Binder substitutions at the surface of a Panacea domain protein

The target was the antitoxin SocA-like Panacea domain-containing protein from Corynebacterium.

Target sequence: MATAIDVAQYIYNKQGWVDAWRLAKLTYYSQAWSLGWFGRSMITEEFQAWADGPAEPKLHSENKYNRSSATSSSLPSANFDRLSDSDKAVIDSVLDFYGKLSKEELIEKTHAETPWQEARRGEVGGAPSKNPLSQSTMKTFDALQEIQGEAVPTRPKQQQRSLGPSREKLMSTASRWKTALDLLELK

Starting minibinder sequence: MDREERYRRKFRRPGLSREEYLALRRALLEDYRAGRLSPEMRARYAELAEEEIEEDIVYDFQFEPP

This is the structural model for those sequences.
């Protein structure tokens, strides 16, 4: 499972430098759609319902204090080994859909969505909050948007396509392995 | 009470409306650009690119201790 910093670094690598507000929202939507499409948490940290939309405090701190400059796109704590090919496919789809939106458009979009609104607990507007967004609500909200025909990112193909060798190739490999396993009595 | 402490109180008020929050953001950034914040605040953001200053200033006044 990756961190928010790992995902944000992947976003930096794909888009170059982005401002911190858009970075936070693009990272959030990567987690939200992983939950909505696959029921799988990509990111270990919980997002908080800040006044300008969902944000993750460790990513914020890393981006603010640990870059070599304010326009650097390198986060020293990132580790790409924690991102799977499936994770990257989700992030790529999120970037294709949300990556063209402005900071203000992204903020407004998150404000209109149940996960952020629910976490505000009736506190609308600009007051600070560290309340976590519910991952169950994130999963349900995005899954419903897709089913209801809303404009949403394109669902990436399942991890089974990364096993993409044809059925014949898999059966051939399994046959060779079966022979070795039979000799070892390890079925 | 200095200007920065007044901003911190206003940003952290329970029930702060979205419109009030946005107005505070604009006013704070204007005071920063005009040199009306303390030398310590000016030094804190002196090496940031202009487009990052607003985000960092807002976070500091909502969450960080003085």
């Amino acid at each position: 499972m990756a961190t928010a910093i790992d995902v944000a670094q992947y976003i930096y690598n794909k888009q170059g430098w982005v401002d911190a507000w858009r970075l936070a929202k693009l990272t959030y939507y990567s987690q939200a759609w992983s939950l909505g499409w696959f029921g799988r948490s990509m990111i270990t940290e919980e997002f908080q319902a800040w006044a300008d939309g969902p944000a993750e405090p460790k990513l914020h701190s890393e981006n603010k204090y640990n870059r070599s400059s304010a326009t650097s796109s390198s986060l020293p704590s990132a580790n790409f080994d924690r991102l799977s090919d499936s994770d990257k496919a989700v992030i790529d789809s999120v970037l294709d859909f949300y990556g063209k939106l402005s900071k203000e458009e992204l903020i407004e979009k998150t404000h209109a969505e149940t996960p952020w609104q629910e976490a505000r607990r009736g506190e609308v507007g600009g007051a600070p909050s560290k309340n976590p967004l519910s991952q169950s609500t994130m999963k349900t909200f995005d899954a419903l948007q897709e089913i209801q025909g809303e404009a949403v990112p394109t669902r990436p193909k399942q991890q089974q396509r990364s096993l993409g060798p044809s059925r014949e190739k898999l059966m051939s490999t399994a046959s060779r392995w079966k022979t070795a396993l039979d000799l070892l009595e390890l079925k | 009470m200095d200007r920065e402490e007044r901003y911190r109180r206003k940003f952290r008020r329970p029930g702060l409306s979205r419109e009030e929050y946005l107005a505070l953001r604009r006013a704070l950034l204007e005071d920063y650009r005009a040199g009306r914040l303390s030398p310590e605040m000016r030094a804190r953001y002196a090496e940031l690119a202009e487009e990052e200053i607003e985000e960092d200033i807002v976070y500091d006044f909502q969450f960080e201790p003085p």

None of these binders was made or assayed; all structures and outcomes are predictions.

Design 1. Leu16→Tyr + Tyr59→Glu ranked far lower than the starting design, the first incumbent. Leu16, in a binder loop, had rested on target Gly126 and Ala127, while helical Tyr59 had lain against target Trp50 and His60. The variant could not be placed reliably. Trading an aromatic ring for a charge beside a tryptophan may have been costly, but neither substitution was isolated.

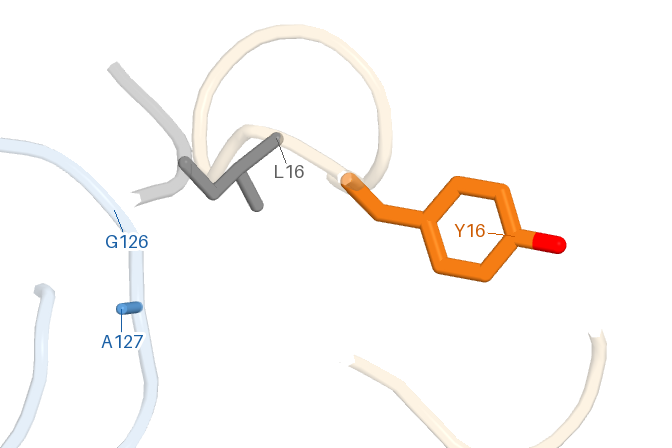
Leu16→Tyr overlaid on the earlier pose, with the old side chain gray, the new one orange, and target Gly126 and Ala127 blue. In every panel, a dashed line is a polar contact in that particular model; the text follows the consensus of the predictions, so the two can differ.

Design 2. With Arg12→Phe + Ser17→Asn, the modelled interface deteriorated sharply. Arg12, in the binder's first helix, had only grazed target Pro128, and loop residue Ser17 had brushed target Gly125 and Gly126. No dependable arrangement emerged, a loss these faint contacts did not explain.

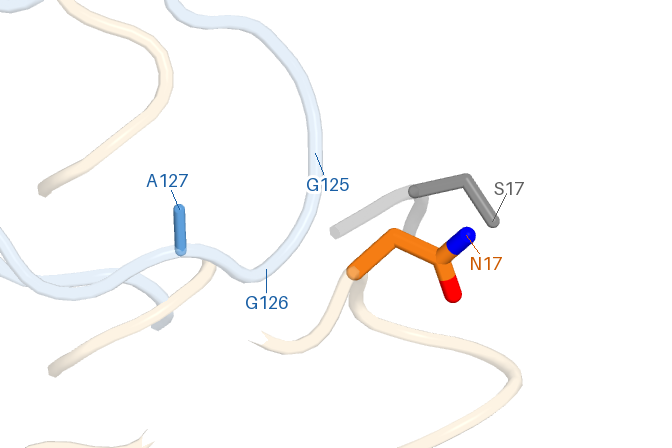
Ser17→Asn on the earlier pose, with target Gly125, Gly126 and Ala127.

Design 3. Tyr21→Phe + Glu52→Asp + Glu54→Asp ranked lower. In the binder's second helix, Tyr21 had hydrogen-bonded to target Asp52; in its fourth, Glu52 and Glu54 had formed salt bridges with target Arg67 and Lys103, respectively. The variant's placement was uncertain, and either the missing hydroxyl or the shorter acids could have contributed.

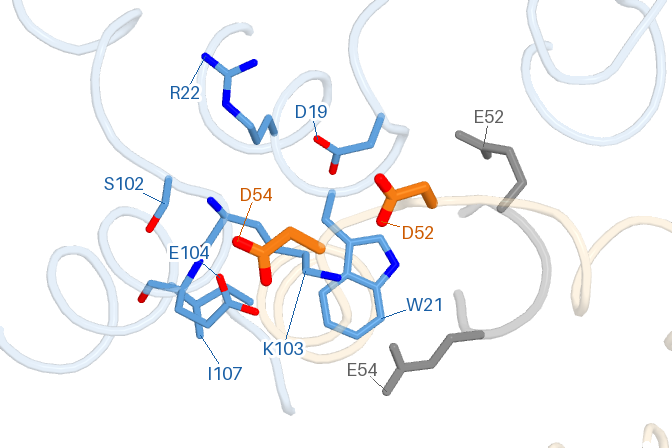
Glu52→Asp + Glu54→Asp on the earlier pose, with target Asp19, Trp21 and Lys103.

Design 4. Phe11→Leu alone ranked far lower. This first-helix residue had made only glancing contact with target Gly126 and Pro128, too little to explain why the variant lacked a credible binding mode.

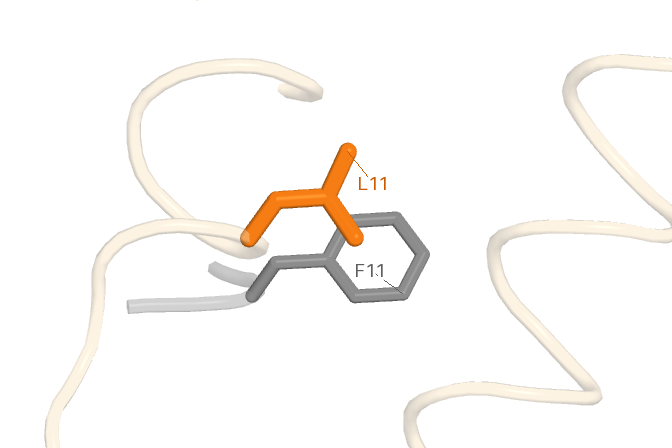
Phe11→Leu on the earlier pose, with no target residue near enough to draw.

Design 5. Glu55→Trp improved the modelled interface greatly and became the incumbent. The glutamate, in the binder's fourth helix, had touched target Ala20 and Trp21 and hydrogen-bonded to target His60. Tryptophan packed against all of these and also reached target Ala24, Trp50 and Ala55, while binder Glu52 gained a hydrogen bond to the backbone of target Ala20. A large ring probably suited this mostly nonpolar pocket better than a carboxylate, which is costly to remove from water.

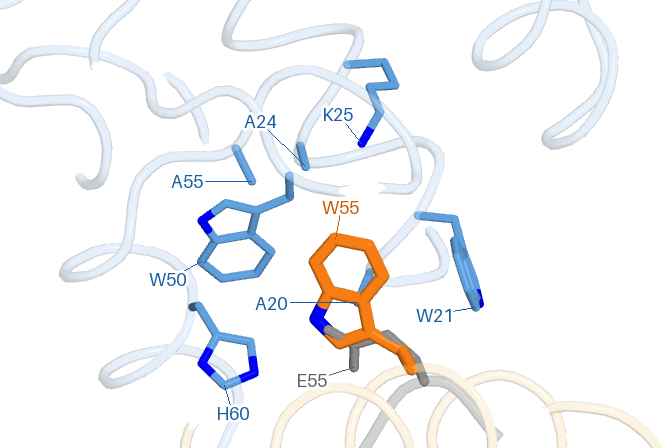
Glu55→Trp among target Ala20, Trp21, Ala24, Trp50, Ala55 and His60.

Design 6. Arg18→Asn ranked far lower than the new incumbent. From the binder's second helix, arginine had formed a salt bridge with target Asp52, hydrogen-bonded to the backbone of target Ala51, and touched target His111 and Gly125. Asparagine kept only the Gly125 contact, suggesting that the site needed arginine's length and positive charge.

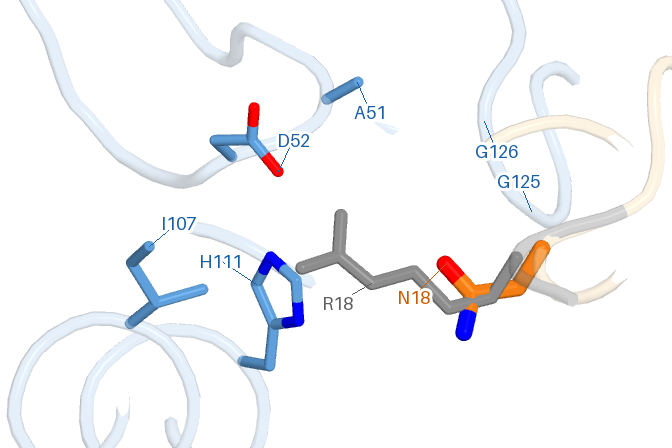
Arg18→Asn with target Ala51, Asp52, His111 and Gly125.

Design 7. Under Arg12→Lys + Arg25→Met + Gln62→Gly, the modelled interface deteriorated severely. Binder Arg12 had been peripheral, but second-helix Arg25 had paired with target Asp52 and leaned on target Trp21. Fourth-helix Gln62 had hydrogen-bonded to the backbone of target Gly126. No reliable complex was predicted, perhaps because methionine lacks a charge, or because glycine lacks a side chain and tends to loosen helices.

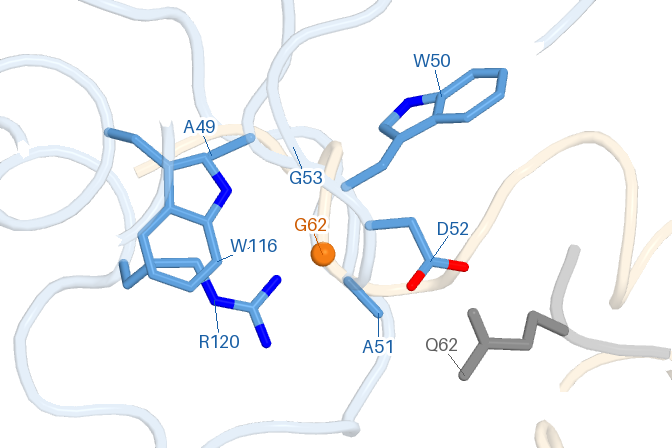
Gln62→Gly on the earlier pose, with target Trp50, Ala51 and Asp52.

Design 8. Leu16→Tyr + Gln62→Glu + Phe63→Met ranked far lower. Binder Leu16 and Gln62 had both hydrogen-bonded to the backbone of target Gly126, and Phe63, late in the fourth helix, had covered target Trp50 and Pro128 through Lys130. The variant's position was unresolved. Losing the amide donor or the flat ring were plausible causes, inseparable from the loop substitution.

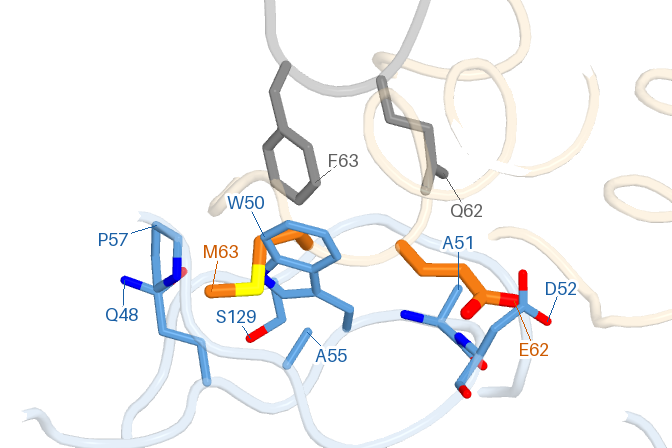
Gln62→Glu + Phe63→Met on the earlier pose, with target Trp50 and Ser129.

Design 9. Glu51→Asp left the ranking essentially unchanged and was not kept. This fourth-helix position retained its backbone hydrogen bond to target Trp21. Aspartate gained a salt bridge with target Lys103 but sat near the negative charge of target Asp19, so attraction and repulsion may have cancelled.

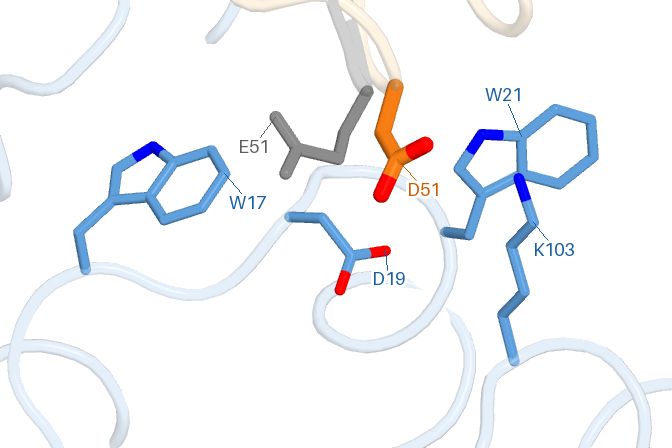
Glu51→Asp with target Asp19, Trp21 and Lys103.

Design 10. Glu54→Ser made the modelled interface deteriorate greatly. The binder's glutamate had lain against target Trp21 and paired with target Lys103. Serine, short and neutral, probably could replace neither interaction, and the variant found no convincing placement.

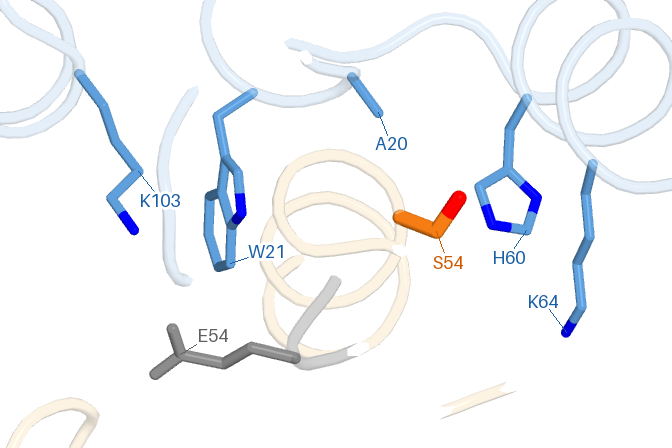
Glu54→Ser on the earlier pose, with target Trp21 and Lys103.

Design 11. Leu16→Val + Tyr21→Asn + Trp55→Leu ranked far lower. Each substitution shrank a binder side chain used in packing: Leu16 against target Gly126 and Ala127, Tyr21 against target Ala51, Asp52 and Gly126, and Trp55 in the nonpolar pocket. The combined loss of surface may explain why no trustworthy pose resulted.

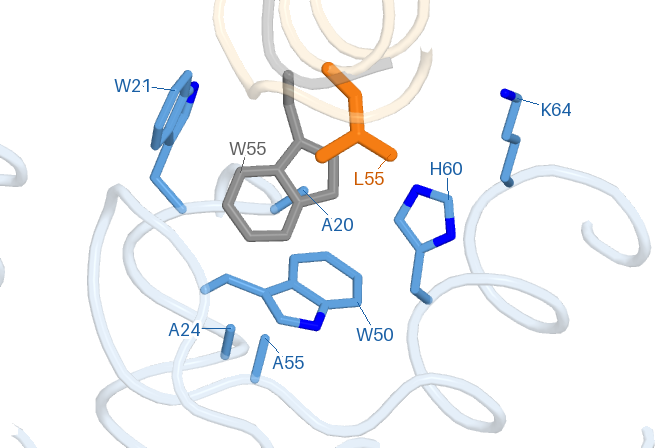
Trp55→Leu on the earlier pose, with target Trp21, Trp50 and His60.

Design 12. Glu47→Gly + Trp55→Tyr ranked higher, and both substitutions were carried forward. Binder loop position 47 only skimmed target Ala70, before and after. Tyrosine kept the contacts with target Ala20, Trp21 and His60 but gave up those with Ala24, Trp50 and Ala55. Meanwhile, binder Glu52 settled against target Arg67, and binder Asp56 gained a hydrogen bond to target His60. The smaller ring or a more flexible loop may have let the helix seat better.

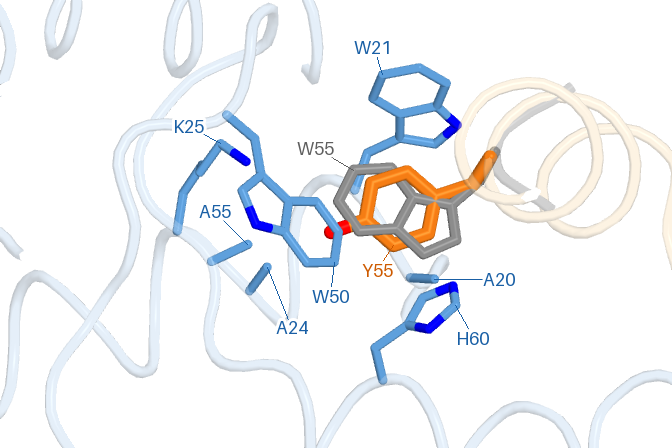
Trp55→Tyr with target Ala20, Trp21, Trp50 and His60.

Design 13. With Tyr21→Ile + Ala49→Trp + Phe63→Leu, the modelled interface deteriorated sharply. The binder lost the rings that had met target Asp52 and Trp50, and gained bulk where its loop residue Ala49 had already touched target Trp17. Lost packing and crowding were both possible, but the complex was too uncertain to tell.

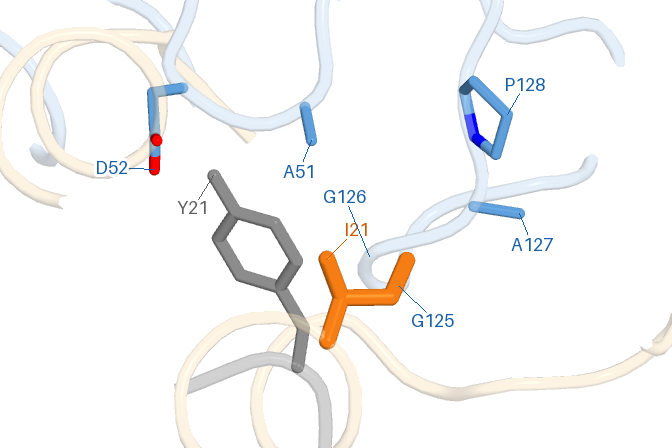
Tyr21→Ile on the earlier pose, with target Ala51, Asp52 and Gly126.

Design 14. Phe11→Leu + Glu51→Asp + Glu52→Asp improved the modelled interface and became the incumbent. Binder Asp52 kept the salt bridge with target Arg67 and the bond to the target Ala20 backbone, adding a hydrogen bond to target Trp17. Binder Asp51 paired with target Lys103, despite nearby target Asp19, and binder Gly47 gained a backbone hydrogen bond with target Ala70. Binder Leu11 stayed peripheral. Alone in earlier backgrounds, Phe11→Leu had been very damaging and Glu51→Asp neutral, which pointed toward position 52 without isolating it. The contacts did not show why leucine was now tolerated.

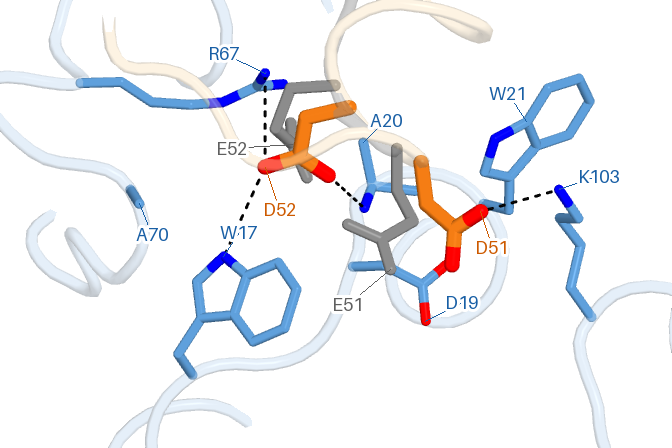
Glu51→Asp + Glu52→Asp with target Trp17, Asp19, Arg67 and Lys103.

Design 15. Glu54→Phe + Tyr55→Trp ranked lower. Phenylalanine lost the salt bridge to target Lys103 and made no lasting contact. The binder's tryptophan lay against target Trp21, Lys103 and Ile107, away from target Ala20, Trp50 and His60, where tyrosine had sat. Since tryptophan had occupied that pocket before, losing the neighbouring acid may have let the helix shift.

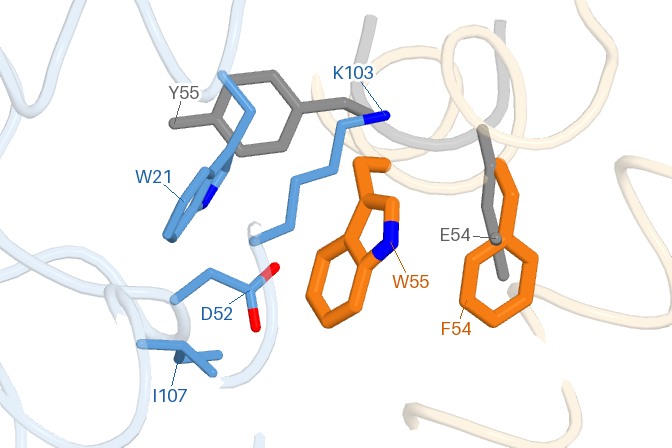
Glu54→Phe + Tyr55→Trp, with the old binder overlaid on the new pose beside target Trp21, Lys103 and Ile107.

Design 16. After Leu16→Tyr + Asp51→Glu + Tyr55→Gln, the modelled interface deteriorated. Binder Tyr16 preserved the loop contacts and added a hydrogen bond to the target Gly126 backbone. However, binder Glu51 lost the salt bridge with target Lys103, and Gln55 hydrogen-bonded to target His60 without reaching target Trp50. The missing ring was a likely contributor, given the result of design 5.

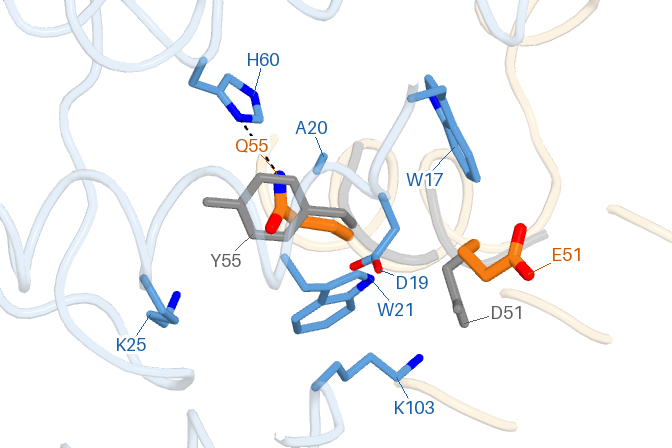
Asp51→Glu + Tyr55→Gln with target Asp19, Trp21, His60 and Lys103.

Design 17. Asp52→Glu ranked lower. The longer binder side chain still paired with target Arg67 but lost the hydrogen bond to target Trp17. Binder Gly47 also lost its bond with target Ala70, and binder Ala49 its contact with target Trp17. This single reversal supported aspartate here, probably because its shorter reach let the adjoining loop approach the target.

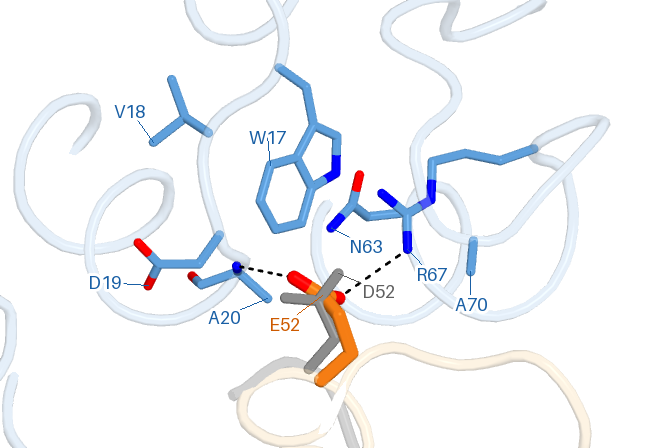
Asp52→Glu with target Trp17, Ala20, Arg67 and Ala70.

Design 14 was the best overall and ranked far higher than the start, carrying Phe11→Leu + Glu47→Gly + Glu51→Asp + Glu52→Asp + Glu55→Tyr. Its interface was predicted with confidence.

Final sequence: MDREERYRRKLRRPGLSREEYLALRRALLEDYRAGRLSPEMRARYAGLAEDDIEYDIVYDFQFEPP

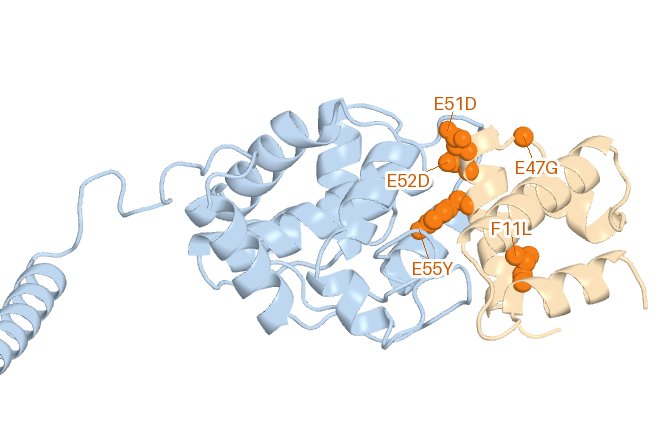
The final complex, with the target pale blue, the binder pale orange, and side chains that differ from the start as orange spheres.

Against this target, the predictions favored an aromatic residue at binder position 55, in the pocket lined by target Ala20, Trp21, Trp50 and His60. Tryptophan served well, and tyrosine together with binder Gly47 ranked higher still. Around it they favored acids: glutamate at 54 for target Lys103, and aspartate at 52 for target Arg67 and Trp17. Position 51 accepted either acid. On the binder's second helix, they favored a long, positive arginine at 18, facing target Asp52.

The leading designs also retained binder Leu16, Tyr21, Tyr59 and Phe63 for packing, Arg25 for charge pairing and Gln62 as a hydrogen-bond donor, although these were changed only in combinations. The predictions disfavored short neutral residues at 18 or 54 and glutamate at 55. They also urged caution at the interface's edge, where the same substitution at binder position 11 was damaging in one background and tolerated in another.